The target is 4a-hydroxytetrahydrobiopterin dehydratase from Rhodobacterales: MTTTRCGHDTPTLSRSEAKAFMAARLPDWILSENGQSIERRFDVKGFAKAVYLCNLATYLADKSGHHPDLQLGWGYFSIRYTTHDADNGAGGLSVVDLHAAETFDQAIA

The starting binder is a 115-residue nanobody: QLQLVESGGGLVQAGGSMRLSCAASRNIADDLLGWHRQAPGKQRELVAKIFVTVPEYADSVKGRFTISRDNTKNTVYLQMNSLKVEDTAVYYCAAFSRTEDRLYWGQGTQVTVSS

Modelled complex:
Amino acid sequence: MTTTRCGHDTPTLSRSEAKAFMAARLPDWILSENGQSIERRFDVKGFAKAVYLCNLATYLADKSGHHPDLQLGWGYFSIRYTTHDADNGAGGLSVVDLHAAETFDQAIA
Amino acid sequence: QLQLVESGGGLVQAGGSMRLSCAASRNIADDLLGWHRQAPGKQRELVAKIFVTVPEYADSVKGRFTISRDNTKNTVYLQMNSLKVEDTAVYYCAAFSRTEDRLYWGQGTQVTVSS
């Protein structure tokens, strides 16, 4: 019996695997064209609401140790997850990204 | 805290079939499950994986091997048909826990295909 830590050993997901999970549990998220990331965009009123979402994402990322890419401006906030160290450093989408996206959705519900 | 125990390995003649089982100590429905193998003198390689309902296979086993799962028994299976001598290896069950961000391995089961 062995266990290992995440990072280089984290397996990547194929497009088909990601779509199956997202259809059921992440319907508001979009899989990137190359299948390596997932993203959700929010249209919000003003700038302050976008900053609030950014601060929430920051808190969750520091708590979990898995950090998204974030974009915001007046009227929008966008959050994208990918796992840079997956597949021995080649990068890609992993189940860790799906879990992080679920956690973000639950936090804003 | 996840334990994986493989069973079903052994000696089989080329062209034969064998089914491997991997029992998990807890519910594994949300985990990425897979079978890997390591032949003597070679690197461990992915054979098959399944996430949710979608299986994927290494090219060398497509059409011959089938991965499946029974979530009520916390068990994942590998049905191996049309076995070849080159399938001889130690087969390991693996589970990647989404919530623990951890990869778990079983102890392995030997599959030997004789000509």

The site combines the target's N-terminal loop, including P11 and L13, with helices carrying E17, F21, R25, V95 and L98. The nanobody meets this partly hydrophobic, partly charged surface with its binding loops, CDR1, CDR2 and CDR3. Numbering runs sequentially along each chain, without an antibody scheme.

All structures here are computed, so every effect on binding is a prediction rather than a measurement. Each variant is built from the running best and compared with it.

## Leucine at 96

Can a smaller hydrophobic side chain serve in CDR3, with F96->L? The replacement is predicted to weaken binding. F96 lies against target T10, P11, V95 and V96, bridging loop and helix, while the leucine variant cannot be placed reliably. The flat ring may suit that junction better.

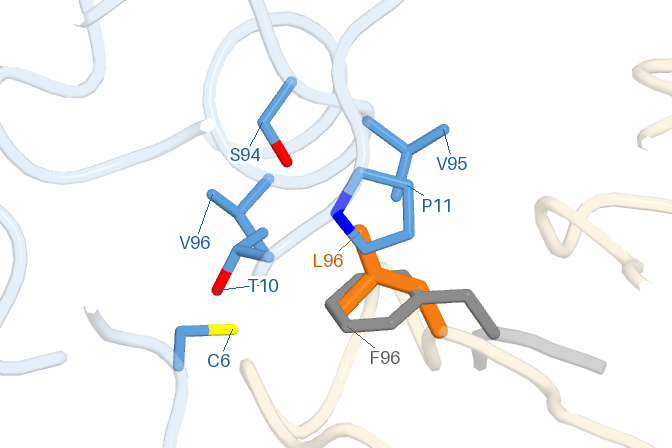
F96->L near target P11, V95 and V96, with the old side chain gray, the new one orange and target residues blue. Only one of the repeated predictions is pictured each time, with dashes for its possible hydrogen bonds; the text follows the consensus of the predictions, so the two can differ.

## Histidine at 96

What about a more polar ring, F96->H? This variant is predicted to bind better and becomes the running best. Histidine keeps target P11 and V95, trading T10 and V96 for C6. Elsewhere, binder L32, E56 and L103 gain contacts with target L13, E17 and P11, respectively. The smaller ring may let its neighbours settle closer.

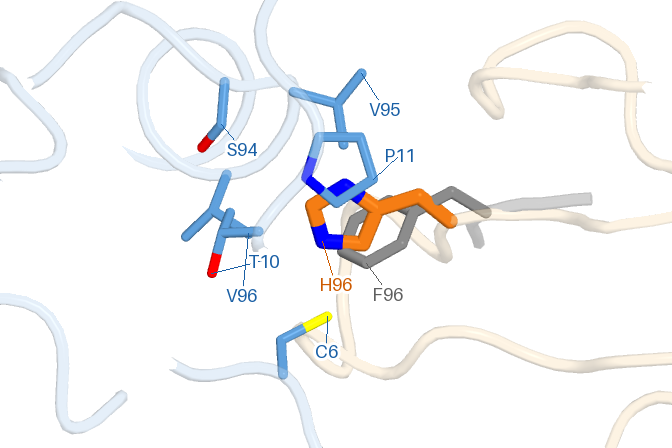
F96->H with target C6, P11 and V95.

## Methionine at 96

How does a flexible chain fare, with H96->M? The modelled interaction gets weaker. Histidine touches target C6, P11 and V95, whereas methionine yields no dependable pose. As with leucine, the missing ring is a plausible cause.

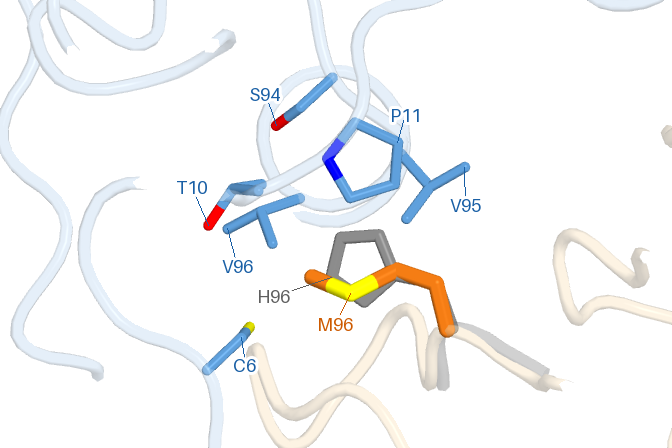
H96->M beside target C6, P11 and V95.

## Methionine at 51

Does CDR2 accept F51->M? The variant is predicted to bind worse, and its placement is uncertain. F51 nestles among target L13, E17, F21, V95 and L98. Methionine is hydrophobic too, but probably fills this largely nonpolar patch less well than a broad, rigid ring.

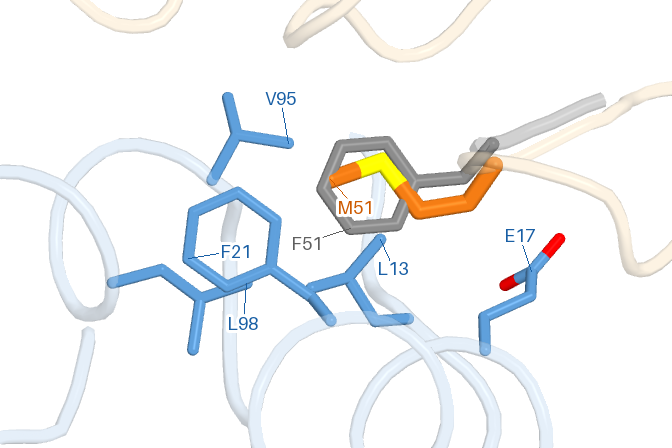
F51->M among target L13, E17, F21, V95 and L98.

## Positions 101, 102 and 104

What happens when CDR3 takes D101->N, R102->K and Y104->K? Together they are predicted to strengthen binding, and all three enter the running best.

Position 101 leaves target V96 for R5 and C6 and makes a backbone hydrogen bond to T10. Position 102 goes from grazing target T3, T4 and C6 to grazing R5, and position 104 loses target T3. Binder Q3 also releases target M1, and H96 releases C6 and V95. The new hydrogen bond may help, but no single replacement can take the credit.

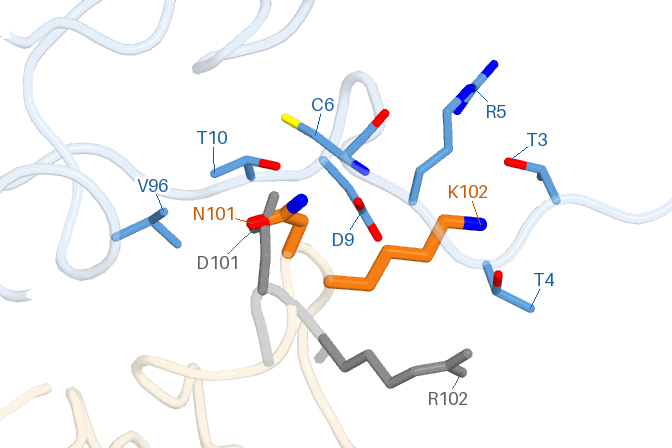
D101->N and R102->K near target R5, C6, T10 and V96.

## Positions 29, 52 and 96

How do A29->R, V52->L and H96->L work together? They are predicted to weaken binding. A29 has no lasting contact, but arginine there brings positive charge near target R25. Position 52 touches target A20 and F21 either way. Position 96 swaps target P11 for V95, and N101 loses its hydrogen bond to target T10. Both repulsion and a looser hold on the loop could contribute.

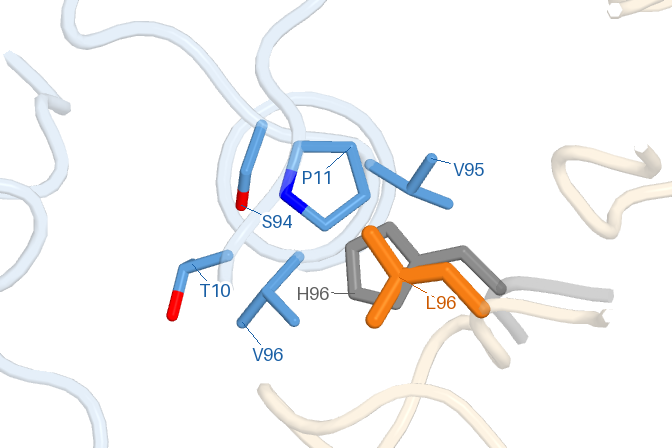
H96->L with target T10, P11 and V95.

## Positions 51, 56 and 101

What follows from F51->I, E56->Y and N101->D? The modelled interaction gets much weaker, with no trustworthy pose. The combination alters F51's hydrophobic packing partner role, removes the E56 side chain that hydrogen-bonds to target S14, and changes N101 beside target R5 and C6. Losing the ring is a reasonable suspect, though the effects cannot be separated.

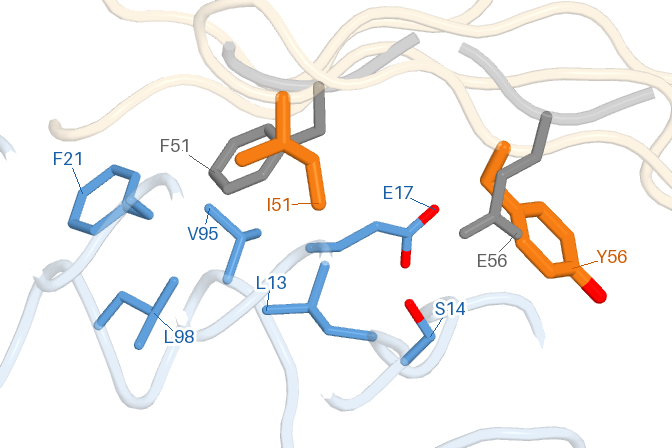
F51->I and E56->Y near target L13, S14, E17 and F21.

## Positions 54, 96 and 101

Is there room for V54->K, H96->W and N101->R? This variant is predicted to bind far worse. In the running best, V54 meets target S16 and E17, H96 meets P11, and N101 lies along the target's N-terminal loop. Every replacement adds bulk, so crowding is possible, but there is no reliable pose to confirm it.

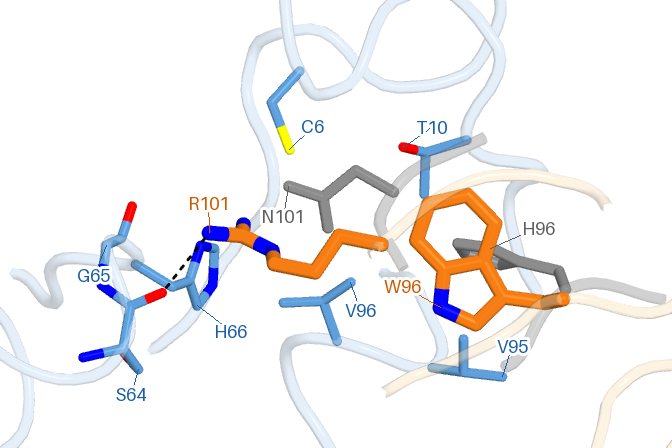
N101->R and H96->W with target C6, T10, H66 and V95.

## Tyrosine at 32

What does L32->Y do in CDR1? It is predicted to weaken binding sharply, leaving the nanobody's placement unresolved. L32 rests on target P11 and L13, a nonpolar stretch that may accommodate leucine more easily than a larger ring tipped with a hydroxyl.

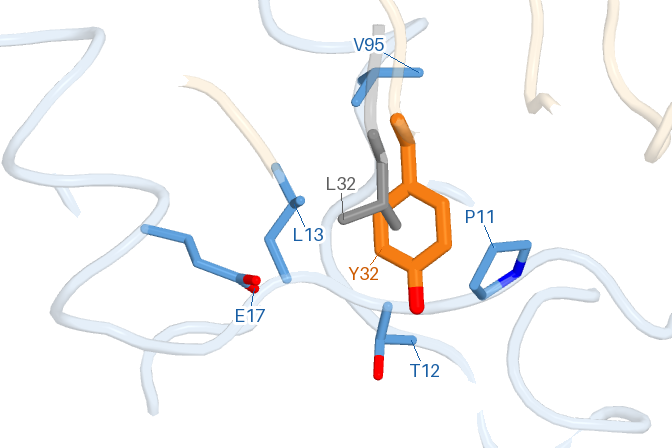
L32->Y beside target P11, T12, L13 and E17.

## Tyrosine at 98

And tyrosine in CDR3, with R98->Y? The modelled interaction gets stronger, and Y98 joins the running best. R98 forms a salt bridge with target E102 in the starting design, but by now touches only H99. Tyrosine keeps that contact and adds target V95, while binder D30 gains target H99 and H96 regains V95. An uncharged ring plausibly fits this helix face better.

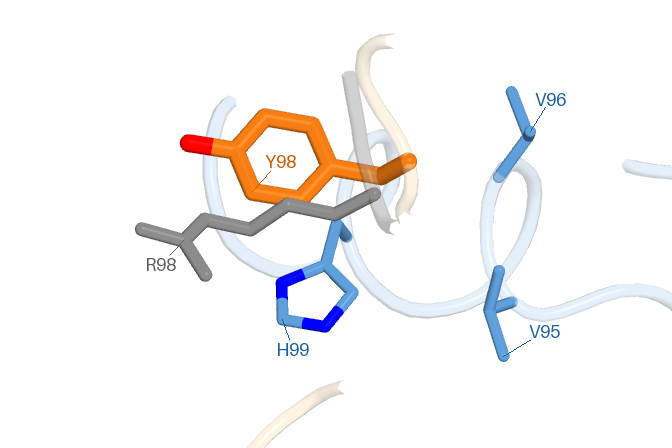
R98->Y against target V95, V96 and H99.

## Aspartate at 101

Does N101->D matter on its own? Predicted binding is about the same, so the running best keeps N101. Both residues make the backbone hydrogen bond to target T10, which apparently does not depend on choosing an amide or an acid.

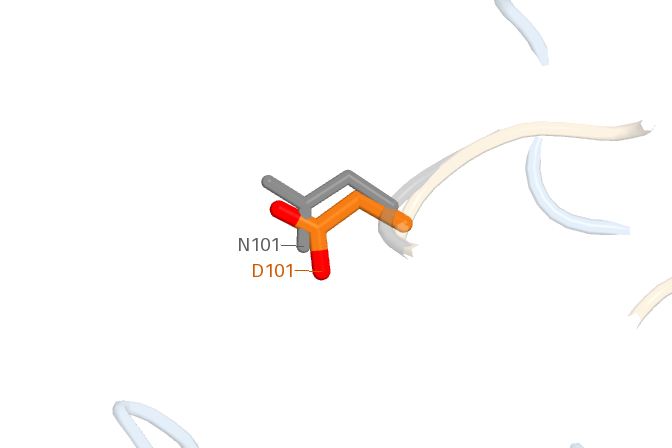
N101->D, with no target residue near enough to draw.

## Lysine at 51

Can a positive charge sit near target E17, through F51->K? The variant is predicted to bind far worse and has no convincing pose. Besides E17, the ring touches target L13, F21, V95 and L98, all hydrophobic. Lysine probably sacrifices that packing while placing a charge where it is costly to bury.

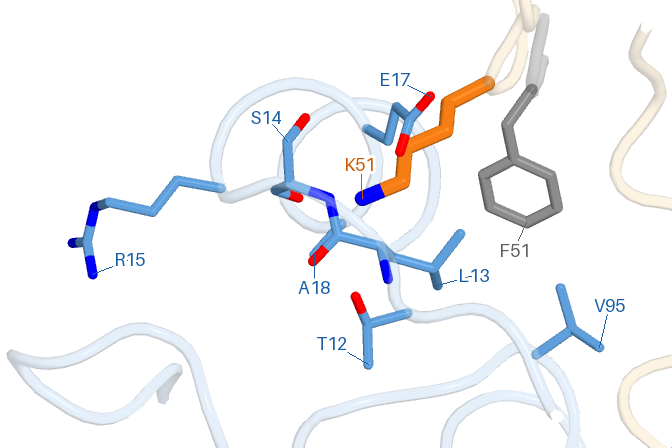
F51->K, laid onto the earlier design's pose, near target L13, E17 and V95.

## Phenylalanine at 49

What about the opposite exchange nearby, K49->F? The modelled interaction gets much weaker, and no clear pose emerges. K49 hydrogen-bonds to the backbone of target T12 and lies against E17, forming a salt bridge. Phenylalanine can supply neither polar interaction, which likely explains the loss.

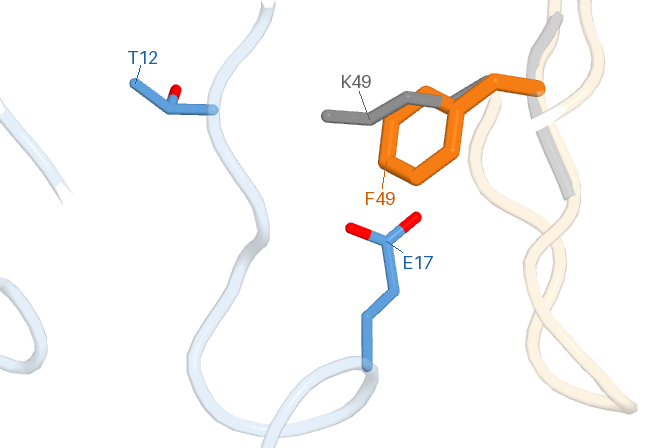
K49->F, laid onto the earlier design's pose, with target T12 and E17.

## Tyrosine at 104

What does restoring the original residue, K104->Y, do? It is predicted to strengthen binding and is carried forward. Lysine has no stable partner, while tyrosine rests on target T2. The pose also shifts: binder Y98 gains contacts with target F21 and L98, plus a hydrogen bond to the latter's backbone. Binder D30 and V52 lose target H99 and A20, respectively. The benefit may come partly from reseating Y98.

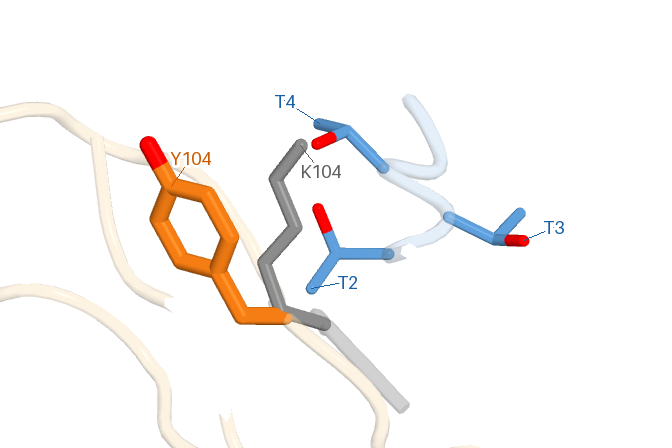
K104->Y beside target T2, T3 and T4.

## Tryptophan at 96

How does a larger ring fare alone, with H96->W? This variant is predicted to bind worse. Tryptophan retains target P11 and V95 and adds D9 and T10, while binder V52 regains target A20. However, binder L32, K49 and L103 lose their packing against target L13, E17 and P11, respectively. The extra bulk seems to gain local contact at its neighbours' expense.

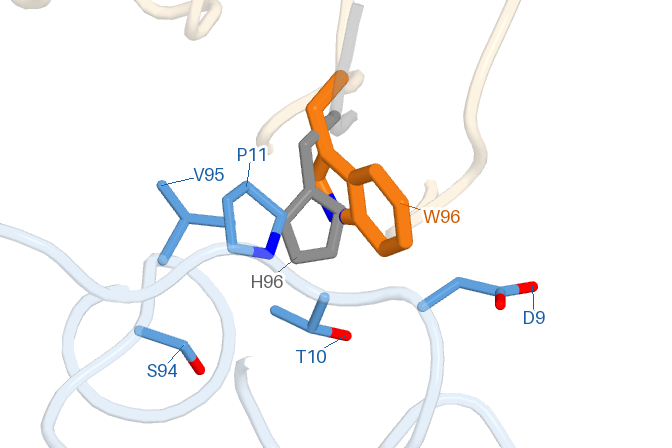
H96->W with target D9, T10, P11 and V95.

## Positions 32, 97 and 104

What comes of L32->Y, S97->K and Y104->F? The set is predicted to weaken binding. In a shifted pose, Y32 keeps target P11 and L13 and hydrogen-bonds to E17 and the T12 backbone, the very partners binder K49 now loses. Position 97 gives up a faint contact with target V95, and position 104 loses T2.

Binder D30 and V52 regain target H99 and A20, evidently without compensating. Tyrosine may be displacing K49, although the other replacements could share the blame.

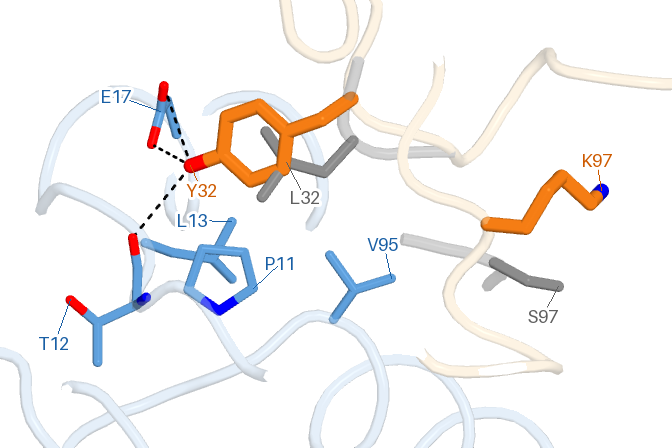
L32->Y and S97->K near target P11, T12, E17 and V95.

## Leucine at 54

Does a slightly longer side chain, V54->L, make a difference? The modelled interaction gets weaker. Either residue touches target S16 and E17, but with leucine, binder K49 and E56 stop packing against target E17, and V52 loses target F21. The added length may nudge CDR2 away from the helix.

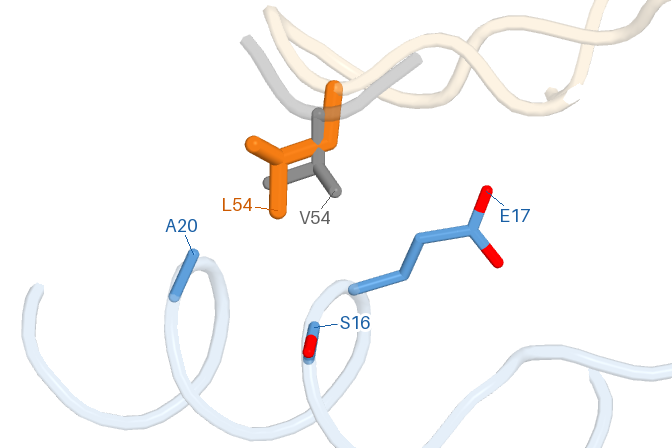
V54->L beside target S16, E17 and A20.

## The resulting design

The overall best carries F96->H, R98->Y, D101->N and R102->K: QLQLVESGGGLVQAGGSMRLSCAASRNIADDLLGWHRQAPGKQRELVAKIFVTVPEYADSVKGRFTISRDNTKNTVYLQMNSLKVEDTAVYYCAAHSYTENKLYWGQGTQVTVSS

It is predicted to bind far better than the starting nanobody, with moderate confidence in the modelled interface.

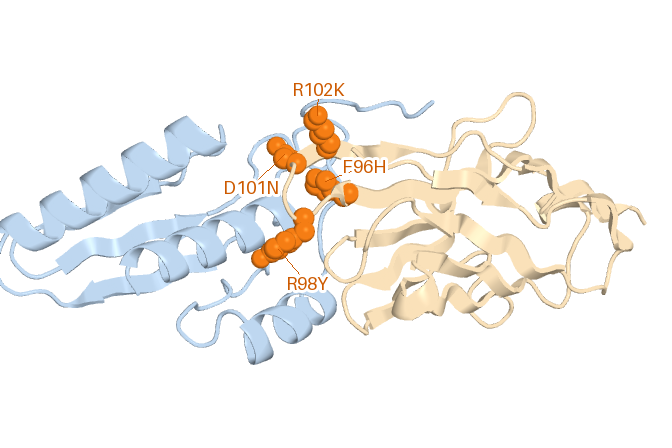
The final complex, with the target pale blue, the binder pale orange and side chains that differ from the start as orange spheres.

## What this target wants

In CDR2, the predictions favor phenylalanine at 51 for the hydrophobic patch around target F21, and lysine at 49 for target E17 and the T12 backbone. Nearby, they favor modest nonpolar side chains, L32 and V54. Binder D30 and E56 add polar links to target R25 and S14, though neither is tested alone.

In CDR3, they favor a compact histidine at 96 against target P11 and V95, tyrosine at 98 reaching target F21, H99 and E102, and tyrosine at 104 beside target T2. Position 101 accepts asparagine or aspartate, and the contribution of K102 is never isolated.

The predictions argue against removing the ring at 51 or 96, giving up the lysine at 49, or adding bulk at 32, 54 or 96, where a larger side chain appears to cost its neighbours their contacts.